Scientist: The target is a transposase, with this sequence: MRMFIDLPAVYLHRDPIDFRVGIDGLAARVEQEMALSPLTGALFIFTNRRRDRVKILYWDQTGFALWVKRLEAARFAWPRKVSEAVLTLSEDQLQWLLAGYDITLMKPHPSLVYQRVS

The starting binder is this nanobody: QVQLQESGGGLVQAGGSLTLSCAVSGLTLSRYDVGWFRQAPGKEREFVAAITRSEGRTYYTDSVKGRFTISRDNAKNTVFLQMNSLKPEDTAVYYCAAGYGININGQVSERFFNYWGQGTQVTVSS

Here is the predicted structure of the unmutated complex.
Amino acid sequence: MRMFIDLPAVYLHRDPIDFRVGIDGLAARVEQEMALSPLTGALFIFTNRRRDRVKILYWDQTGFALWVKRLEAARFAWPRKVSEAVLTLSEDQLQWLLAGYDITLMKPHPSLVYQRVS
Amino acid sequence: QVQLQESGGGLVQAGGSLTLSCAVSGLTLSRYDVGWFRQAPGKEREFVAAITRSEGRTYYTDSVKGRFTISRDNAKNTVFLQMNSLKPEDTAVYYCAAGYGININGQVSERFFNYWGQGTQVTVSS
């Protein structure tokens, strides 16, 4: 996913889904289960039950694009044990997830600007 | 249709207090992070306060910490901002917003707040 200079908003669907659905089925999940519009240009990330595939759906001004990666000998470390059904990812977190890291175990140094606010 | 409606704004003297309310319809508020943002004339909109969807953790910008308190009442589908010790620099239009605006690391990002109210004016006179 190094094709974007400024990464759009990234949303992750926590629960695995059945990848037999096509683009329309993924867009429906964005609307129904994530309560978001799939037409904003944001990236919407899904995995299958085996967690050996990732699909990323996004709107490209003229149509839906679907990016797919299949791991041939491993599974993604998907963040299934969090309480939130929808996660937002930073650019670094997306890169880490796609490289196989468990992003729920990765704790960057606290941001003093936001930490001092609360 | 989703509606966020702010109320409780107005004119108040410096040192005074106001409580802003945001009534939400068309979505279940407990599923979303909620935040307050403000925009003073001629300035960009800025983050004020936010409360998370799952744990109720709160975040504040430095200039309001200790003076403002965000809270929510999920049974009434309403979020509040208690503003104490108001200063003239708090003068702005205040916006309520809901979405997935707080990531798992506690970072608040305006771009992830998906639903916005129309704003309520707060004016603090000296």

Where do they meet?

Colleague: Mostly through the binder's CDR3 loop, where Tyr100, Phe112 and Asn114 cover a patch formed by target Ala9, Tyr11, Leu36, Val86 and Thr88. In CDR2, binder Arg53 and Ser54 meet target Glu84. Numbering runs sequentially along each chain, without an antibody scheme. All structures and binding outcomes here are computed predictions, not measurements.

Scientist: Take that nanobody as the template, our best design so far, and assume Tyr100Asp/Asn103Leu is introduced. Is binding predicted to drop?

Colleague: Yes, it's predicted to drop steeply. In CDR3, Tyr100 lies against target Tyr11, Leu36 and Val86 and hydrogen-bonds to the Met34 backbone, while binder Asn103 only grazes target Thr88. The variant has no reliable pose. A charged aspartate probably suits that greasy patch poorly, though the leucine may contribute too.

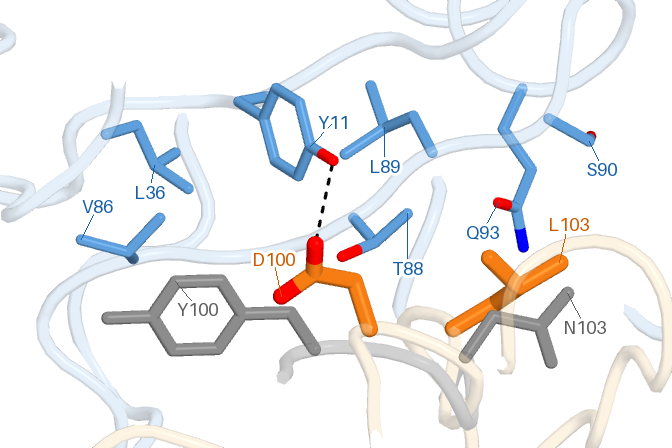
Tyr100Asp/Asn103Leu near target Tyr11, Leu36, Val86 and Thr88, with old side chains gray, new ones orange and target residues blue. These views use one predicted model apiece and draw its polar contacts as dashes; the text counts only contacts that most of the models share.

Scientist: Could Glu55Arg/Arg111Lys cost the binder some of its grip?

Colleague: No, the predicted grip stays about as before, and the template is unchanged. Position 55 in CDR2 makes no lasting contact with either charge. In CDR3, Arg111 hydrogen-bonds to the target's Leu7 backbone, whereas lysine just brushes that residue.

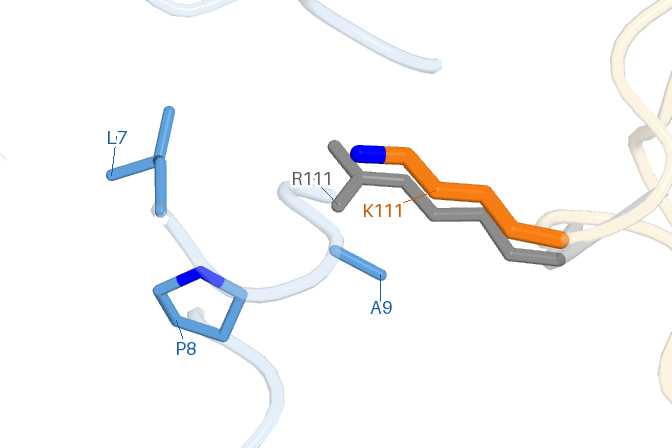
Arg111Lys beside target Leu7, Pro8 and Ala9.

Scientist: Evaluate Ile104Leu/Arg111Lys: better binder, worse binder, or equivalent?

Colleague: A better binder, by prediction, and it becomes the template. In CDR3, Ile104 rests on the target's Thr104, but leucine settles against target Val82 and Leu87. Its different branching may fit those nonpolar side chains. Lys111 trades arginine's hydrogen bond for light contact with target Leu7, Pro8 and Ala9, and binder Arg31 gains a bond to the target's Gln32 backbone. Neither mutation appears alone, so the credit stays with the pair.

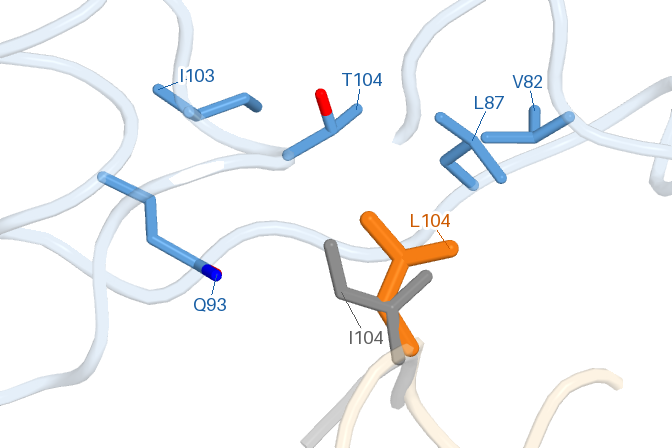
Ile104Leu among target Val82, Leu87 and Thr104.

Scientist: What's the binding outcome of Ser109Lys/Tyr115Phe?

Colleague: A predicted improvement, so both CDR3 mutations join the template. Their own contacts don't explain it: position 109 has no steady partner before or after, and either ring at 115 only skims target Ala35 and Leu36. The pose shifts, however. Target Thr88 gains a hydrogen bond from the binder's Tyr100 backbone and contact with binder Asn103. Binder Arg31 exchanges its bond to target Gln32 for packing against Ala35, while binder Tyr32 and Phe112 lose their packing against target Ala35 and Tyr11, respectively.

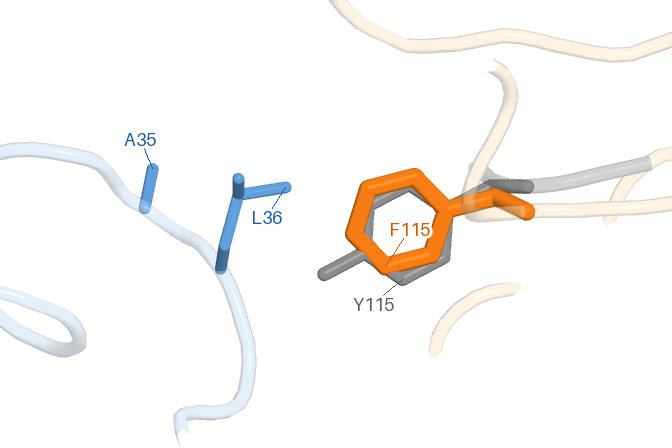
Tyr115Phe next to target Ala35 and Leu36.

Scientist: What is the net effect when the template is altered to give Gly56Asp/Leu104Ala?

Colleague: A large net loss in predicted binding. By now Leu104 nestles among target Leu87, Leu89, Gln93 and Ile103, with its backbone bonded to that of target Thr88. Gly56 in CDR2 has no regular contact. The variant cannot be placed with confidence. Alanine is plausibly too short to fill the leucine's space, but replacing a flexible glycine could also strain CDR2.

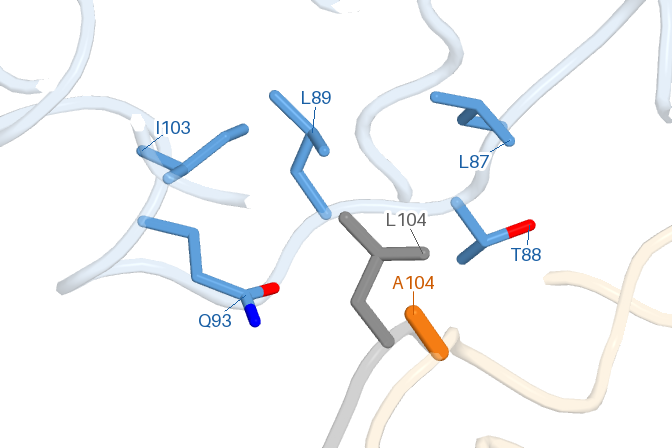
Leu104Ala laid onto the template's pose, near target Leu87, Leu89, Gln93 and Ile103.

Scientist: Assume Leu104Arg/Lys111Gly is introduced. Is binding predicted to drop?

Colleague: Yes, it's predicted to drop. The binder adopts a different pose, with Arg104 against target Gln32, away from the leucine's partners. The template's Lys111 bonds to the target's Leu7 backbone and leans on Pro8, and glycine keeps neither contact. A charge at 104 may be unwelcome in that mostly nonpolar cluster, but either mutation could be responsible.

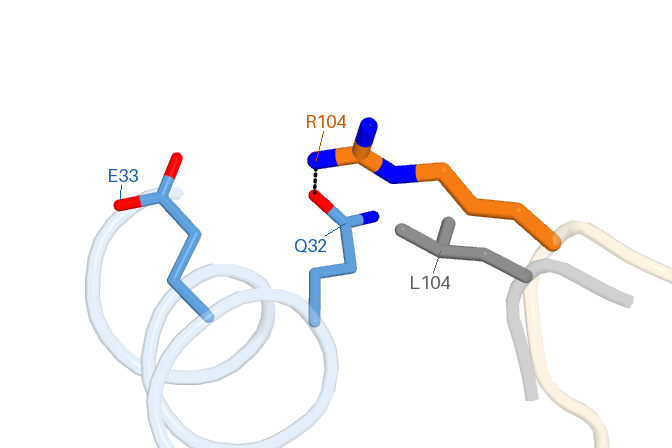
Leu104Arg near target Gln32 and Glu33, with the old binder laid onto the new pose.

Scientist: Could Arg31Thr/Tyr32Leu cost the binder some grip?

Colleague: Yes, the modelled grip loosens. Both CDR1 residues hydrogen-bond to the target's backbone, Arg31 at Glu33 and Tyr32 at Ala35, and the arginine also lies against Ala35. Neither replacement holds a contact, and the pose shifts. The shorter side chains probably cannot bridge the gap.

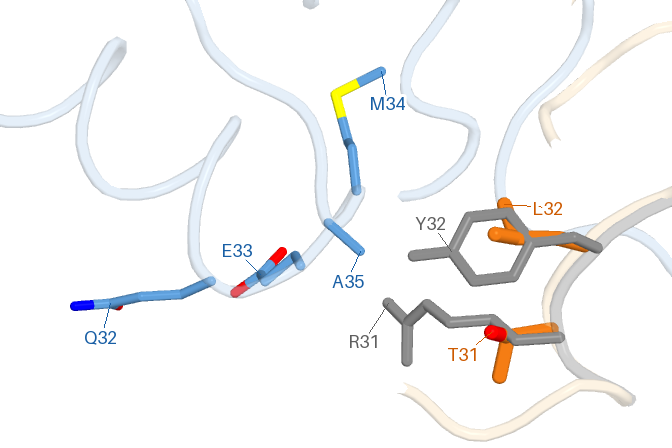
Arg31Thr/Tyr32Leu alongside target Gln32, Glu33, Met34 and Ala35.

Scientist: Evaluate Arg57Glu/Tyr100Lys: better, worse, or equivalent?

Colleague: A worse binder in the prediction. Lys100 keeps the tyrosine's hydrogen bonds and still touches target Tyr11, Leu36 and Val86, but no longer packs against Met34. A slim, flexible chain may cover this patch less well than a ring. CDR1 gains contacts with target Gln32 and Ala35, evidently without compensating. Position 57 in CDR2 stays unengaged, though its charge reversal could still matter.

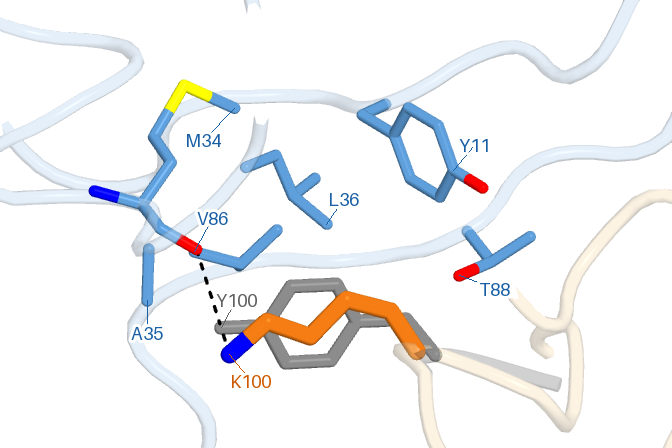
Tyr100Lys amid target Tyr11, Met34, Leu36 and Val86.

Scientist: What's the binding outcome of Thr28Ser/Phe112Tyr?

Colleague: A computed improvement, and this becomes the template. The contacts offer no explanation. Position 28 in CDR1 has no stable partner either way. In CDR3, Tyr112 does what phenylalanine does, resting on target Ala9 and Thr88 and bonding through its backbone to target Tyr11. The added hydroxyl shows no new bond to the target.

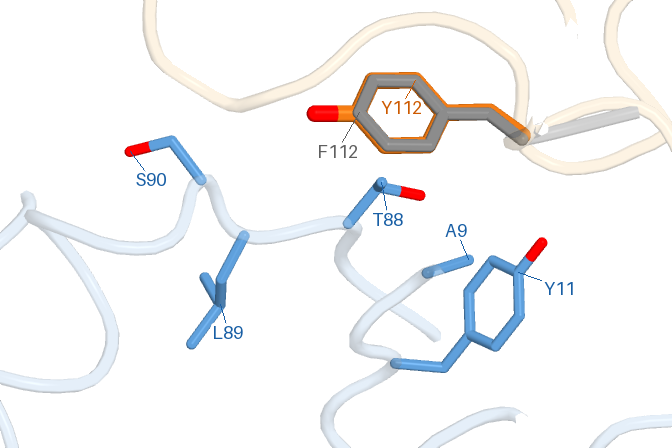
Phe112Tyr beside target Ala9, Tyr11 and Thr88.

Scientist: What is the net effect of altering the template with Asn105Leu/Asn114Phe?

Colleague: A heavy net loss in expected binding. These CDR3 asparagines hydrogen-bond to the target, Asn105 to Gln93 and Asn114 to Tyr11, and both bonds disappear. Leu105 instead touches target Gln93 and Pro108, while Phe114 keeps the contact with target Leu36 and presses on Tyr11 and Thr40. Extra nonpolar contact seems a poor substitute for those polar pairings.

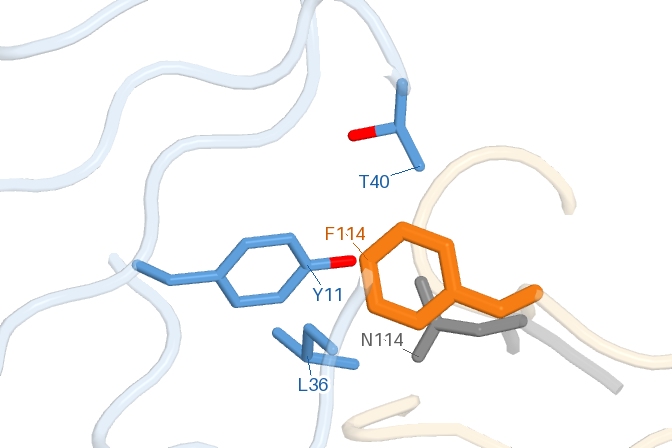
Asn114Phe near target Tyr11, Leu36 and Thr40.

Scientist: Assume Arg53Asn/Ile102Tyr goes in. Is binding predicted to fall?

Colleague: Yes, it's predicted to fall sharply. Arg53 in CDR2 lies along target Glu84 and hydrogen-bonds to the Val86 backbone. Asparagine loses both contacts, perhaps for lack of reach, and removes a positive charge beside an acidic residue. Position 102 in CDR3 only grazes target Thr88 with either side chain, although the bulkier tyrosine could affect the loop.

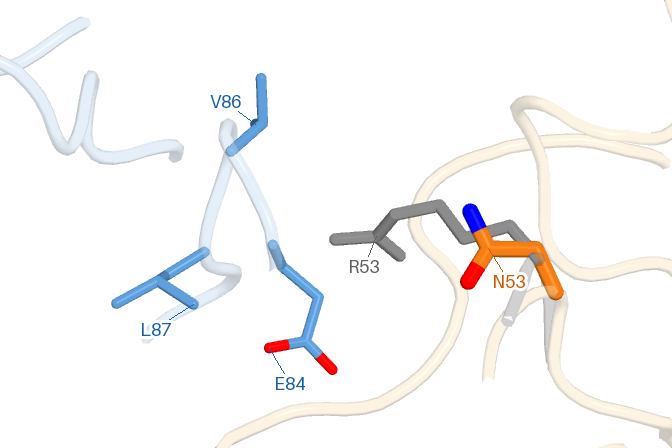
Arg53Asn near target Glu84, Val86 and Leu87.

Scientist: Could Arg53Gln/Phe115Gly weaken the binder's grip?

Colleague: Yes, the predicted grip loosens greatly. Glutamine preserves arginine's contacts and adds a bond to the target's Ala85 backbone, but glycine gives up the packing that Phe115 now makes against target Leu36. The pose shifts, CDR1 rearranges around target Ala35, and binder Leu104 loses its backbone bond to target Thr88. The missing charge, the missing ring or both may be the cause, so an added hydrogen bond is no guarantee of progress.

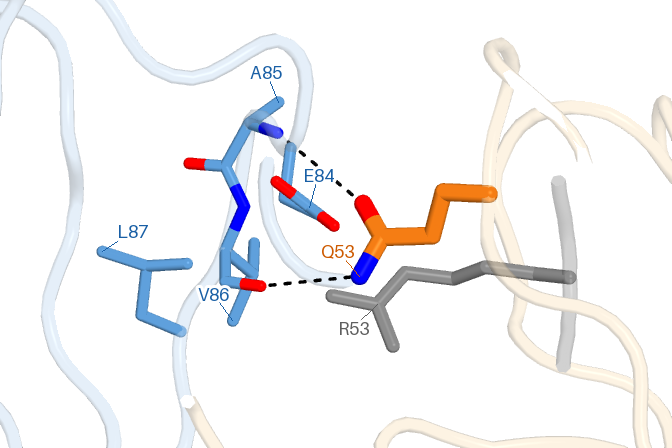
Arg53Gln beside target Glu84, Ala85 and Val86.

Scientist: Evaluate Ser54Lys/Leu104His: better, worse, or equivalent?

Colleague: Predicted to be a far worse binder, with no trustworthy pose. In the template, Ser54 of CDR2 makes only glancing contact with target Glu84, while Leu104 occupies the cluster around target Leu87, Leu89 and Ile103. Histidine's polar ring may fit there badly. That agrees with the alanine and arginine designs, though each carries a second mutation.

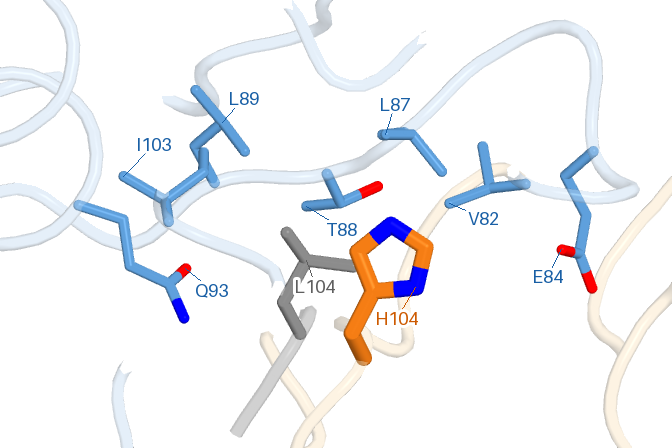
Leu104His laid onto the template's pose, among target Leu87, Thr88, Leu89 and Ile103.

Scientist: What's the binding outcome of Lys109Ser/Lys111Arg, which restores two starting residues?

Colleague: A large predicted reduction. Position 109 still has no steady partner. Arg111 keeps the bond to the target's Leu7 backbone but lacks lysine's packing against Pro8. Binder Tyr112 gains contacts with target Val10 and Tyr11, yet target Thr88 loses its bond to binder Tyr100 and its packing with binder Asn103, and binder Arg31 comes off target Ala35. Those are the same contacts that arrive with Ser109Lys/Tyr115Phe, which hints that Lys109 supports the pose indirectly, without proving it.

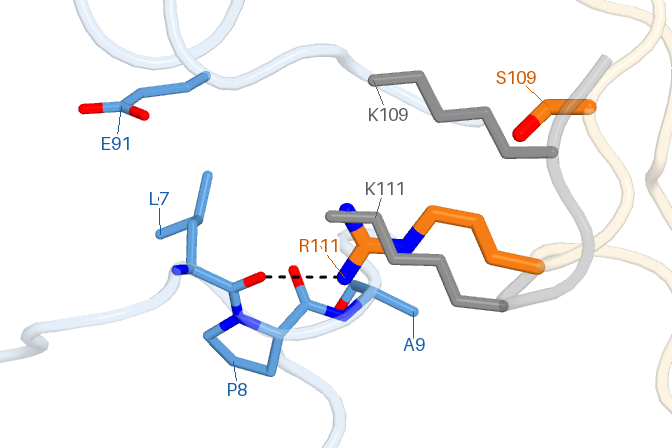
Lys109Ser/Lys111Arg with target Leu7, Pro8, Ala9 and Glu91.

Scientist: What is the net effect of turning the template into the Tyr100Met/Tyr112Met variant?

Colleague: A large net loss in computed binding, and no dependable pose. Tyr100 covers target Tyr11, Met34, Leu36 and Val86, and binder Tyr112 covers target Ala9 and Thr88. Methionine is hydrophobic but flexible, so I infer that at least one of these sites prefers a flat, rigid ring.

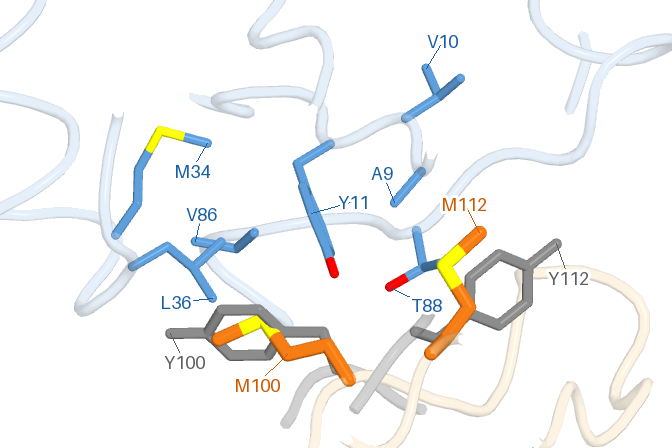
Tyr100Met/Tyr112Met near target Ala9, Tyr11, Leu36, Val86 and Thr88.

Scientist: Assume Tyr32Glu/Asn114Trp is introduced. Is binding predicted to drop?

Colleague: Yes, it's predicted to drop a long way. Trp114 spreads over target Tyr11, Leu36, Thr40 and Ala42 but lacks asparagine's hydrogen bond to Tyr11. Glu32 merely brushes target Ala35, where tyrosine bonds to the backbone, and binder Arg31 lets go of target Glu33 and Ala35. As in the design with Phe114, more bulk apparently fails to repay lost hydrogen bonds.

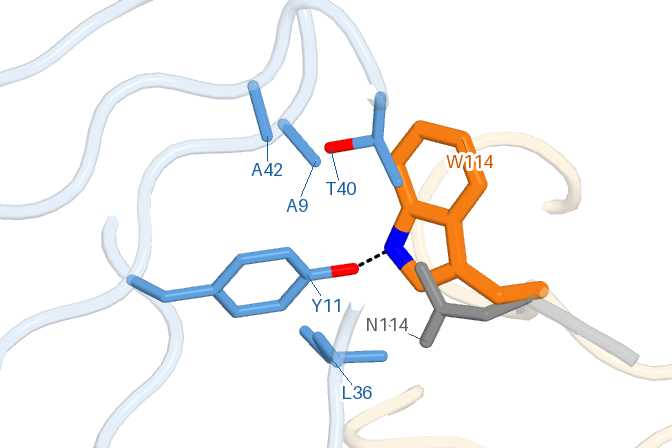
Asn114Trp against target Tyr11, Leu36, Thr40 and Ala42.

Scientist: Which design comes out best overall?

Colleague: The one carrying Thr28Ser/Ile104Leu/Ser109Lys/Arg111Lys/Phe112Tyr/Tyr115Phe. It is predicted to bind far better than the starting nanobody, and its interface is modelled with confidence.

Its sequence is: QVQLQESGGGLVQAGGSLTLSCAVSGLSLSRYDVGWFRQAPGKEREFVAAITRSEGRTYYTDSVKGRFTISRDNAKNTVFLQMNSLKPEDTAVYYCAAGYGINLNGQVKEKYFNFWGQGTQVTVSS

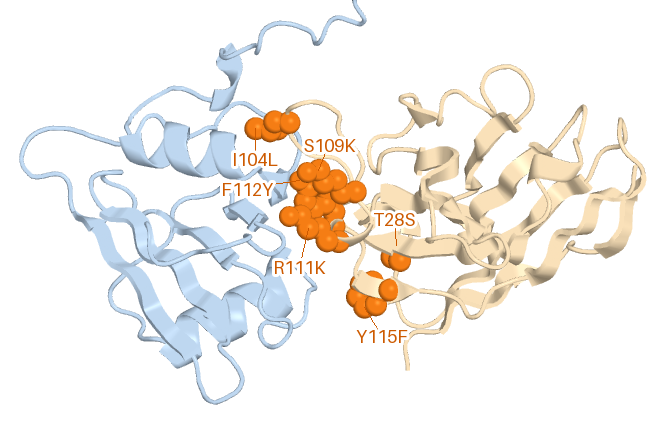
The whole final complex, with the target pale blue, the binder pale orange and side chains that differ from the start as orange spheres.

Scientist: So what does this target want from a binder?

Colleague: The mutations all come in pairs, so preferences at single positions are inferences. The predictions favor a CDR3 with tyrosine at 100 over target Tyr11, Met34, Leu36 and Val86, tyrosine at 112 on target Ala9 and Thr88, and phenylalanine at 115 against target Leu36. They favor leucine at 104 among target Leu87, Leu89 and Ile103, with the binder's backbone at 100 and 104 bonded to target Thr88.

Around that core, they favor polar side chains of suitable length. Binder Asn105 and Asn114 bond to target Gln93 and Tyr11, while binder Arg31, Tyr32, Arg53 and Lys111 reach the target's backbone. Binder Lys109 is worth keeping alongside Lys111, despite having no steady contact itself.

They disfavor charged residues at 100 or 104, a small or polar residue at 104, removing the aromatic rings, shortening the side chains that reach the target's backbone, and trading the hydrogen-bonding asparagines for hydrophobic bulk.